Researcher: The target is a LysR family transcriptional regulator from Bacillales, and the binder is a nanobody.
Target sequence: MEIKWLKTFIIAASYENFRQASEDLFLTQPAVSKHIQRLQQELGAELFKKKGKHIALTEAGRFFLPHAQKMVRAYEEGVGNFKLWKQGYNRKLTISES
Starting nanobody: QVQLQESGGGLVQAGGSLRLSCAASGSIFEELNIGWYRQAPGKLRELVAAIDTDDDTMYADSVKGRFTISRDNAKNTVYLQMNSLKAEDTAVYYCNARLVIDVRLAKYWGQGTQVTVSS

Modelled complex:
């Protein structure tokens, strides 16, 4: 499971429109569809359905959306906290003159 | 936060070539989708080309076959190779990055670089 698939899902869910999501993400529409398909394969469920000429979240999609958001925030927080720890660690190993 | 710096603009004769560079700093470059916009005097800013993190590309019809976008992750840089330049390609070219952060889409702009194509 890749963070970029989760990010694509979150943005696509907010627009309920793959074309608009692709334009804002600088992705082709096939790339957006591929990310969603990969995510759905991993979860074993459809996250979107057609609703007229638009898309809508399925019940599984509505359930997963807040979890996808938590996963992305946890990823970003973890990477961010590691960078801060690494800066502190590097300061302990090396002392530079100001 | 992402900072973008364009370079490579200038004056070139019609039929000539230029390569623009967009160097990114301050963030994880590998997570950025990056595009080039241009704006000629008195016209709206238009998307010229974009490249995603899988190196899939898109182009405006007006530049298809003449321009090539590419990325070099080792240098944190995206390039726009512009061949067979025409007077109508004269514009300020802007680099733009897209990043999904904190469940929102962030957009970052460079300062722009002038491309002038003389006949």
């Amino acid at each position: 499971m890749e963070i970029k698939w989760l990010k694509t899902f979150i943005i696509a869910a907010s627009y309920e429109n793959f074309r608009q999501a692709s334009e804002d993400l600088f992705l082709t529409q096939p790339a957006v569809s591929k990310h969603i398909q990969r995510l759905q394969q991993e979860l074993g469920a459809e996250l979107f359905k057609k609703k007229g000429k638009h898309i809508a979240l399925t019940e599984a999609g509505r359930f997963f959306l807040p979890h996808a958001q938590k996963m992305v925030r946890a990823y970003e927080e973890g990477v961010g906290n590691f960078k801060l720890w690494k800066q502190g660690y590097n300061r302990k190993l090396t002392i530079s003159e100001s | 936060q992402v900072q973008l710096q364009e370079s490579g603009g200038g004056l070139v004769q019609a039929g000539g070539s230029l390569r623009l560079s967009c160097a990114a700093s301050g963030s994880i470059f590998e997570e950025l989708n990056i595009g080039w916009y241009r704006q000629a005097p008195g016209k709206l800013r238009e998307l010229v080309a974009a490249i995603d993190t899988d190196d899939d590309t898109m182009y405006a019809d007006s530049v298809k076959g003449r321009f090539t976008i590419s990325r070099d992750n080792a240098k944190n840089t995206v390039y726009l190779q512009m061949n067979s330049l025409k007077a109508e390609d004269t514009a300020v070219y802007y680099c733009n990055a897209r990043l999904v952060i904190d469940v929102r889409l962030a957009k970052y702009w460079g300062q722009g670089t002038q491309v002038t194509v003389s006949s």

Modeller: One caution applies throughout: every structure and every verdict on binding here is computed from a modelled interface, and none has been measured.

Researcher: The first round pairs N33T in CDR1 with D54A in CDR2. Are these changes harmful or helpful to the complex with the target?

Modeller: Numbering runs sequentially along each chain. In the starting design, which is the first reference, the binder's Asn33 uses its side chain to hydrogen-bond the backbone of the target's Leu25 and also rests on Phe26. The binder's Asp54 forms a salt bridge with the target's Lys4. The pair is predicted to be harmful, by a large margin. The model finds no reliable placement for the variant, so there are no new contacts to read. Alanine cannot pair with a lysine, which probably contributes, but the two changes aren't separated. The reference stays as it was.

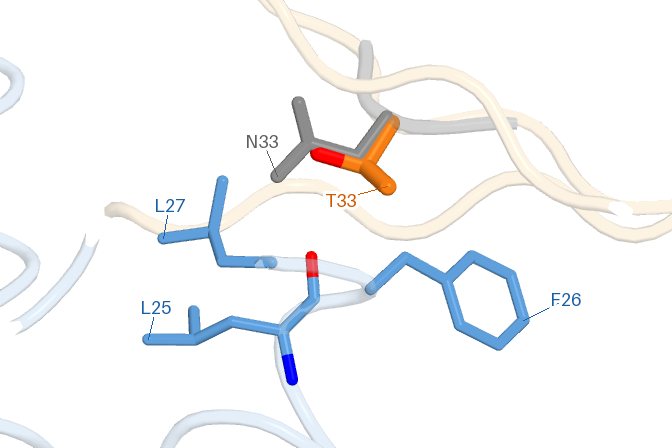
N33T, with the new side chain in orange, the old one in gray and the target's Leu25, Phe26 and Leu27 in blue; the variant is laid onto the earlier design's pose. Here and below, any dashes link polar atoms that lie close in one sampled model; only those that persist from model to model count as bonds in the text.

Researcher: Next come D102S and L105Y, both in CDR3. I was wondering whether you might tell me if they make this a weaker binder of the target.

Modeller: Asp102 hydrogen-bonds the target's Glu76 through its own backbone, and Leu105 lies against the target's Asp24. Yes, a much weaker binder is predicted. The variant's pose is too uncertain to show what replaces those contacts. Tyrosine is larger than leucine and carries a polar hydroxyl, so it may fit poorly at 105, though the serine could share the blame. The starting design remains the reference.

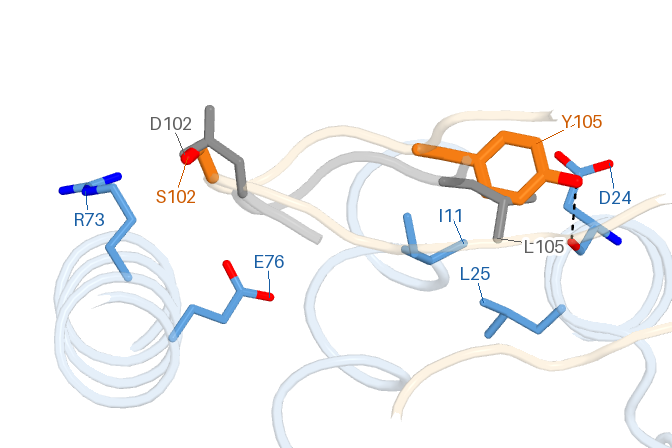
L105Y and D102S, drawn with the target's Ile11, Asp24, Leu25, Arg73 and Glu76.

Researcher: Now E31F in CDR1 with M58H in CDR2. Up, down or flat: how does this variant affect binding?

Modeller: The binder's Glu31 makes a salt bridge with the target's Lys7, while Met58 covers Phe26, Leu27 and Thr28. Down, and steeply, in the predictions. No trustworthy arrangement emerges for the new side chains. Phenylalanine has no charge to offer Lys7, a likely part of the loss, but the histidine at 58 can't be cleared. Neither change is kept.

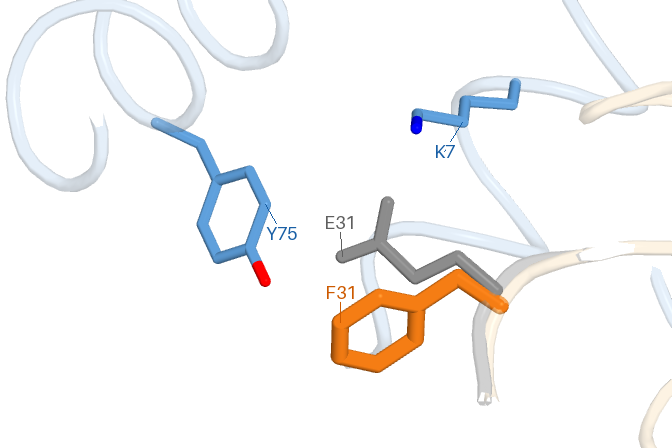
E31F beside the target's Lys7 and Tyr75, with the variant laid onto the earlier design's pose.

Researcher: The next round has four changes: N33L, A50Y, V100Q and I101R. Would they hurt how this binder sticks to the target?

Modeller: Asn33 and Ala50 both contact the target's Phe26, and Asn33 also bonds to the backbone of Leu25. Val100 rests on Lys7 and Ile11 and has a backbone hydrogen bond to Lys7. Ile101 only grazes Glu76. Yes, the set is predicted to hurt badly, and the model can't place it with confidence. Leucine can't make the side-chain hydrogen bond that Asn33 makes, which may matter, but four simultaneous changes leave the cause open. We return to the same reference.

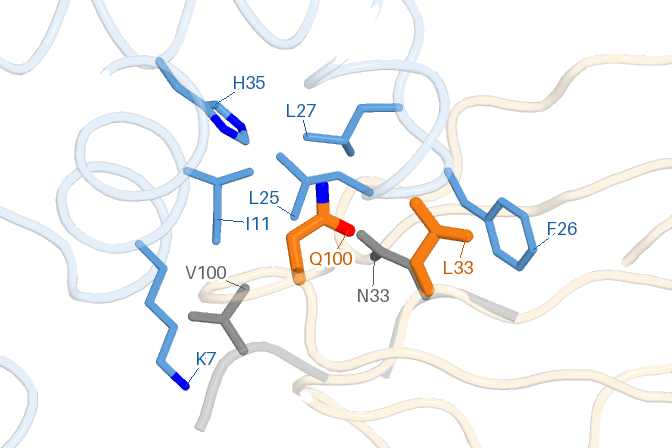
V100Q and N33L near the target's Lys7, Ile11, Leu25, Phe26, Leu27 and His35, with the variant laid onto the earlier design's pose.

Researcher: A single change this time, R98H in CDR3. Would it disrupt binding to the target?

Modeller: The side chain of Arg98 hydrogen-bonds the backbone of the target's Asp24 and lies along Phe26. Yes, binding is predicted to be severely disrupted, with no dependable pose left to inspect. Here the loss belongs to one position. Histidine is shorter than arginine and usually uncharged at neutral pH, so it probably can't replace the arginine beside acidic Asp24. Arg98 stays.

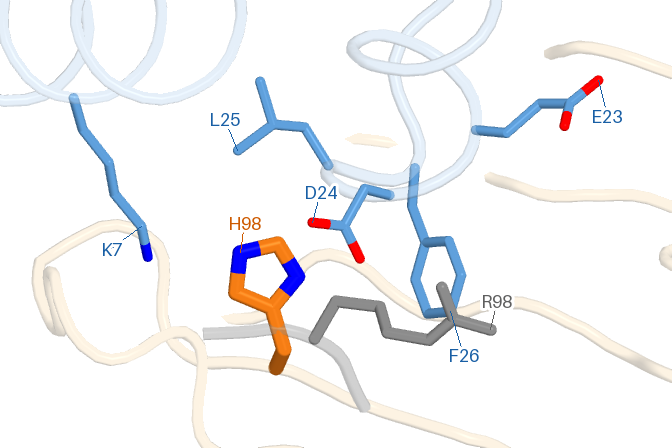
R98H, with the target's Lys7, Glu23, Asp24, Leu25 and Phe26.

Researcher: Back to 105, now with L105S alone. Is binding to the target preserved in this variant?

Modeller: Leu105 is the residue lying against the target's Asp24. No, binding is predicted to fall sharply, and the model settles on no clear position for the serine. Serine is smaller and more polar, so the likely loss is greasy surface. Leucine remains in the reference.

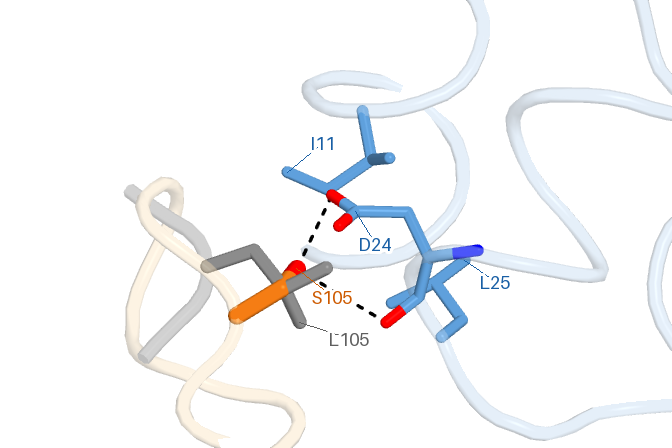
L105S, with the target's Ile11, Asp24 and Leu25.

Researcher: D52L in CDR2 and V103N in CDR3 come together. Are they harmful or helpful to the complex?

Modeller: Asp52 rests on the target's Leu27, and Val103 touches Ile10 and Gln69. Harmful, according to the prediction, though the drop is less severe than in the earlier rounds. The new contacts can't be read reliably. Polar asparagine is a poor match for Ile10, which may explain some of it, but D52L could be responsible too. Neither is carried forward.

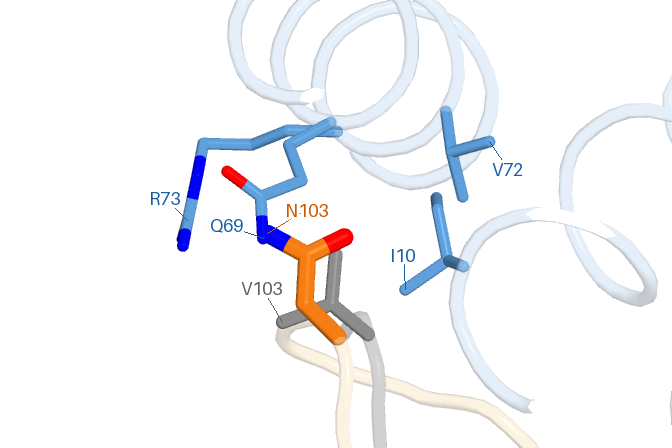
V103N, with the target's Ile10, Gln69, Val72 and Arg73.

Researcher: Four changes again: I28L and G35S in CDR1, A50S in CDR2 and L99F in CDR3. I was wondering whether they make this a weaker binder of the target.

Modeller: Only Ala50 has a substantial contact among these, against the target's Phe26. Ile28 brushes Lys83, Gly35 brushes Phe26, and Leu99 has no steady contact. Yes, a far weaker binder is predicted, and without a credible pose. The old contacts don't explain so large a fall from such modest swaps, and the round can't say which one matters. The starting design still stands.

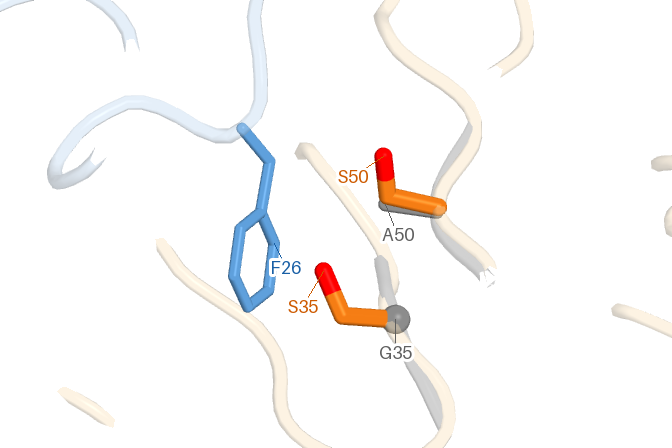
A50S and G35S by the target's Phe26, with the variant laid onto the earlier design's pose.

Researcher: A50E tests position 50 by itself. Up, down or flat: how does it affect binding?

Modeller: Ala50 is a small side chain set against the target's Phe26. Down, by a large predicted margin, and the glutamate gets no reliable placement. It is both bulkier and charged, a probable mismatch with an aromatic ring. Alanine is retained.

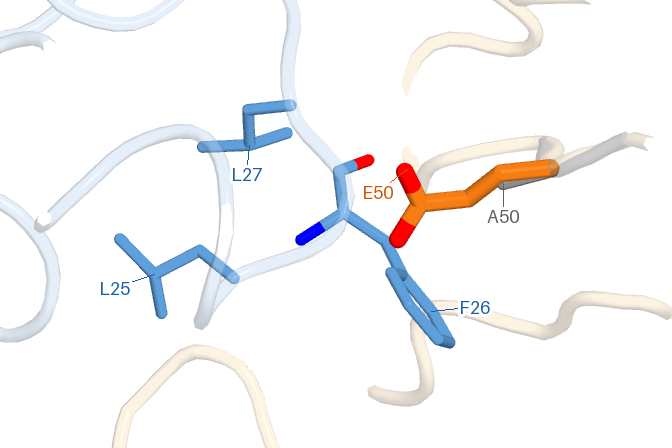
A50E, with the target's Leu25, Phe26 and Leu27 and the variant laid onto the earlier design's pose.

Researcher: D52L returns, this time with I34G in CDR1. Would the pair hurt how this binder sticks to the target?

Modeller: Ile34 makes only slight contact with the target's Phe26, and Asp52 rests on Leu27. Yes, it's predicted to hurt, and heavily. Again the pose is too uncertain to interpret. Glycine removes the whole hydrophobic side chain at 34, a plausible cost, but D52L is also present in this failure. The reference doesn't move.

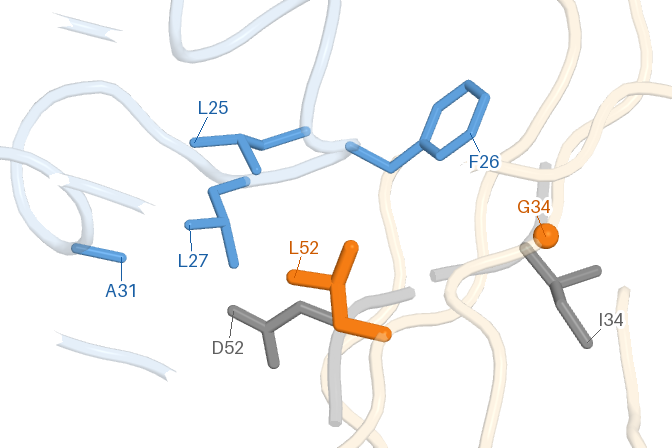
D52L and I34G, with the target's Leu25, Phe26, Leu27 and Ala31.

Researcher: Next, S27W in CDR1 and D102G in CDR3. Would they disrupt binding to the target?

Modeller: Ser27 has no steady contact with the target. Asp102 has its backbone hydrogen bond to Glu76. No, the pair is predicted to enhance binding, and it becomes the new reference. Trp27 now lies against Glu76, while Gly102 keeps the backbone bond. Nearby, Ile28 settles on the target's Val79 and Glu31 on Tyr75, though Val103 loses Ile10. Tryptophan adds a broad surface where serine offered little, and that probably helps. Removing aspartate's negative charge beside Glu76 could help as well; the round doesn't divide the credit.

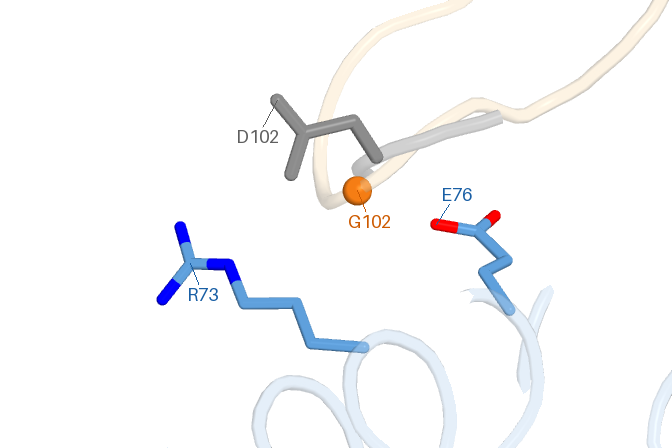
D102G, with the target's Arg73 and Glu76.

Researcher: On that new reference, I34L. Is binding to the target preserved?

Modeller: Ile34 still only skims the target's Phe26. No, it's predicted to be reduced, a plain loss rather than a collapse. Leu34 skims Phe26 just as before, but the surroundings shift: Ile28 swaps Val79 for Lys83, Arg98 comes to rest on Asp24, and Glu31 loses its salt bridge with Lys7. That lost charge pairing is the likeliest cost. Isoleucine stays.

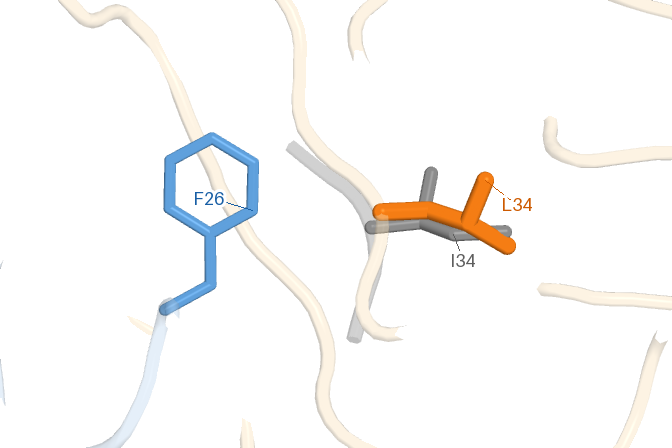
I34L, with the target's Phe26.

Researcher: A larger set now: T53Y and D54W in CDR2, I101L and R104S in CDR3. Are these harmful or helpful to the complex?

Modeller: Asp54 holds the salt bridge to the target's Lys4, which Thr53 merely grazes. Ile101 grazes Glu76, and Arg104 grazes Ile11. Harmful, and strongly so in the prediction, with no pose worth reading. Tryptophan can't supply the negative charge that pairs with Lys4, a likely contributor, though three other changes came with it. The set is dropped.

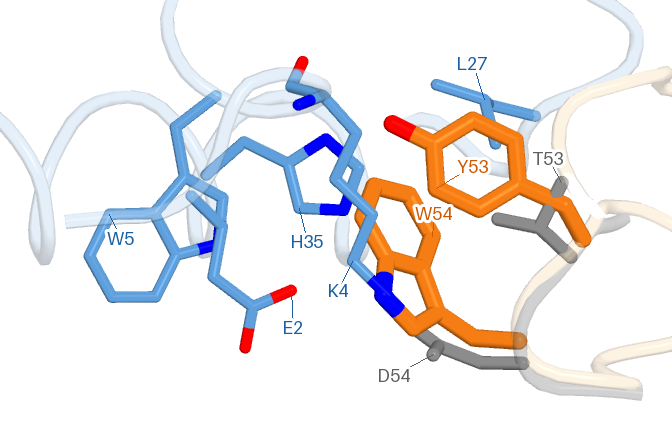
D54W and T53Y near the target's Glu2, Lys4, Trp5, Leu27 and His35, with the variant laid onto the earlier design's pose.

Researcher: Position 105 once more, with L105I alone. I was wondering whether it makes this a weaker binder of the target.

Modeller: Leu105 is still lying against the target's Asp24. Not weaker; stronger, by prediction, so isoleucine joins the reference. Ile105 touches Ile11 and Leu25 as well as Asp24. Elsewhere, Trp27 reaches Lys83 and Val103 regains Ile10. The side chain stays greasy and similar in size but branches differently, and it seems to meet its hydrophobic neighbours better.

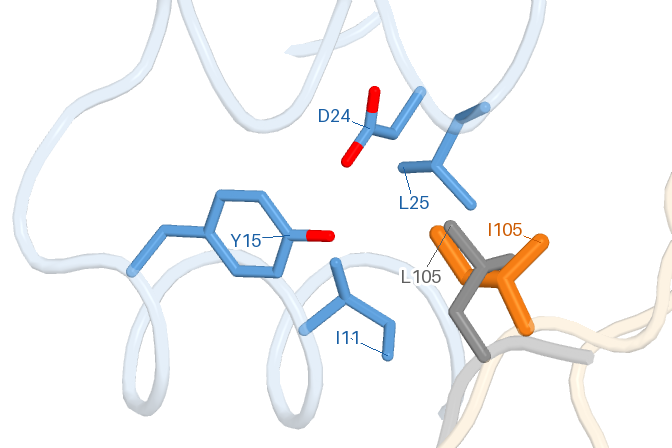
L105I, with the target's Ile11, Tyr15, Asp24 and Leu25.

Researcher: V103A on the updated reference. Up, down or flat: how does it affect binding?

Modeller: Val103 rests on the target's Ile10 and Gln69. Flat, as far as the prediction can tell. Ala103 only skims Ile10, Ile11 and Gln69, and the binder's Asp54 loses a salt bridge with Lys34. Those losses might have suggested a cost, yet none appears, so the valine's extra bulk probably contributes little. With no gain, the valine remains for now.

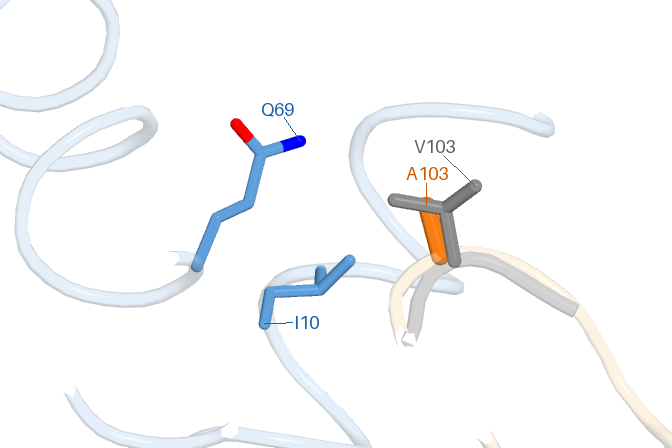
V103A, with the target's Ile10 and Gln69.

Researcher: V103A comes back alongside T57A in CDR2 and N96S and G102R in CDR3. Would the four hurt how this binder sticks to the target?

Modeller: Thr57 grazes the target's Thr28, Asn96 sits on Phe26, Gly102 has the backbone bond to Glu76, and Val103 touches Ile10 and Gln69. No, they should help, according to the prediction, and all four enter the reference. Ser96 stays on Phe26, Arg102 keeps the backbone bond, Ala103 grazes Ile10 and Ile11, and Ala57 touches nothing steadily. Arg98 also reaches Leu25, and Ile101 now rests on Glu76. A positive arginine near negative Glu76 is a reasonable explanation. V103A was flat alone, so it is an unlikely sole cause, but the others remain untested singly.

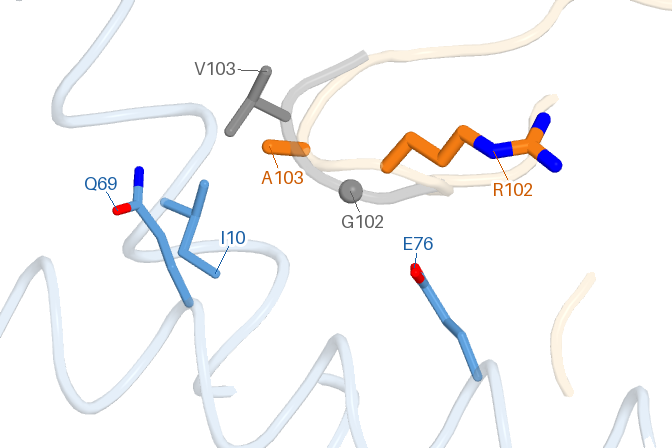
V103A and G102R, with the target's Ile10, Gln69 and Glu76.

Researcher: Now D52T on its own. Would it disrupt binding to the target?

Modeller: Asp52 rests on the target's Leu27. Yes, some disruption is predicted, a plain loss. Yet Thr52 still rests on Leu27, and the binder's Asp54 even gains a hydrogen bond to His35. The listed contacts don't explain the decline. Aspartate stays.

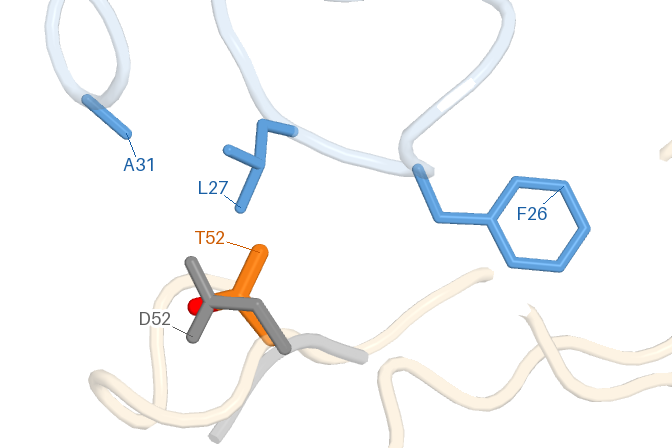
D52T, with the target's Phe26, Leu27 and Ala31.

Researcher: W27T and R98E are tried together. Is binding to the target preserved in this variant?

Modeller: Trp27 lies on the target's Val79 and Lys83. Arg98 bonds to the backbone of Asp24 and rests on Leu25 and Phe26. No, it's predicted to be drastically reduced, with no confident placement. Glutamate reverses the charge beside Asp24, so repulsion is a likely factor, and R98H alone was also very costly. How much the lost tryptophan adds is unknown. Both original residues stay.

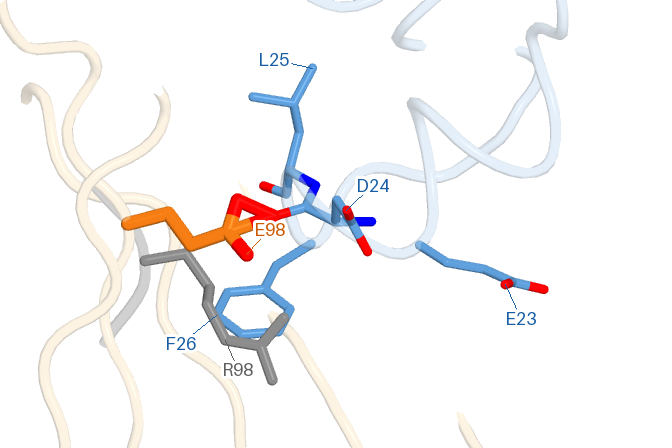
R98E, with the target's Glu23, Asp24, Leu25 and Phe26.

Researcher: And D52N, the closest match in size to aspartate. Is it harmful or helpful to the complex?

Modeller: Asp52 is again the residue resting on the target's Leu27. Harmful, in the prediction, and again a plain loss. Asn52 keeps that contact, Asn33 adds one with Leu25, and Asp54 gains a hydrogen bond to His35. Asparagine and threonine both remove the negative charge, so the charge itself is probably useful here, although no direct partner for it appears. The reference is unchanged.

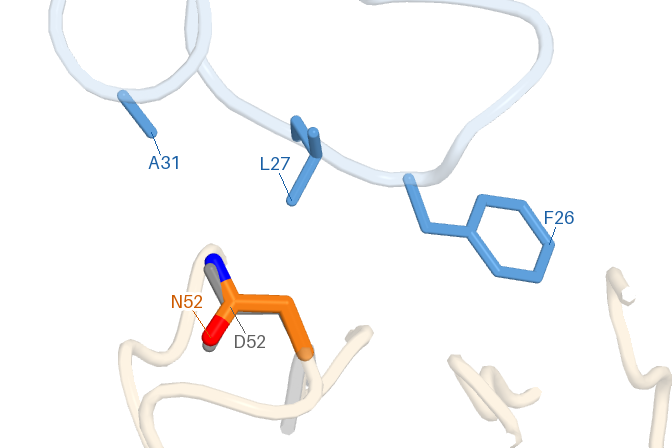
D52N, with the target's Phe26, Leu27 and Ala31.

Researcher: Which design is best overall, then?

Modeller: The reference left standing, which carries S27W, T57A, N96S, D102R, V103A and L105I relative to the start. It is predicted to bind far better than the starting design, with a confident modelled interface.
Final nanobody: QVQLQESGGGLVQAGGSLRLSCAASGWIFEELNIGWYRQAPGKLRELVAAIDTDDDAMYADSVKGRFTISRDNAKNTVYLQMNSLKAEDTAVYYCSARLVIRARIAKYWGQGTQVTVSS

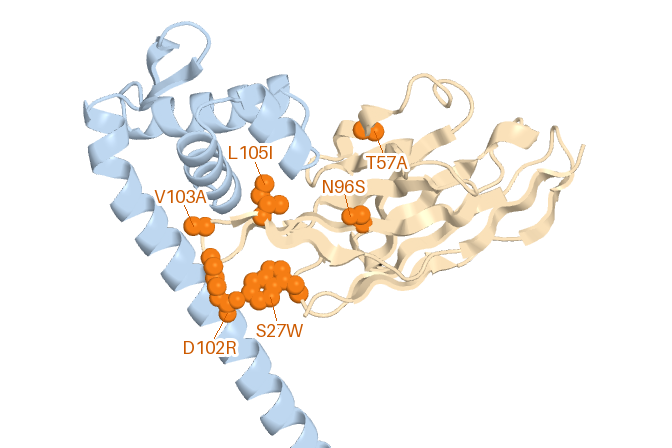
The whole final complex, with the target in pale blue, the binder in pale orange and the side chains that differ from the start as orange spheres.

Researcher: What does this target want from a binder?

Modeller: The predictions favor a binder that surrounds the target's Phe26 and matches the charges around it. Position 50 wants something small: glutamate failed alone, and tyrosine and serine failed in mixed sets. Position 98 wants arginine beside Asp24; histidine failed alone, and glutamate failed alongside W27T. Position 105 wants a greasy, branched side chain, with isoleucine ahead of leucine and serine far behind.

Researcher: And the charged positions?

Modeller: Acidic residues at 31 and 54 suit the target's Lys7 and Lys4, though their replacements were tested only in combinations. Aspartate at 52 is better supported, since both single replacements lowered the prediction. Near Glu76, avoid adding negative charge: the gains came with glycine and then arginine at 102, each accompanied by other changes. Tryptophan at 27 looks useful for covering Val79 and Lys83, with the same doubt.

Researcher: Where is there less certainty, or more freedom?

Modeller: Asn33 is worth keeping for its bond to Leu25's backbone, and Met58 for its cover over Phe26, Leu27 and Thr28, but neither was tested alone. Isoleucine at 34 is favored over leucine despite its slight contact. Position 103 tolerates trimming to alanine. Above all, the predictions favor keeping the contacts around Phe26 and the charge pairs intact while improving the edges.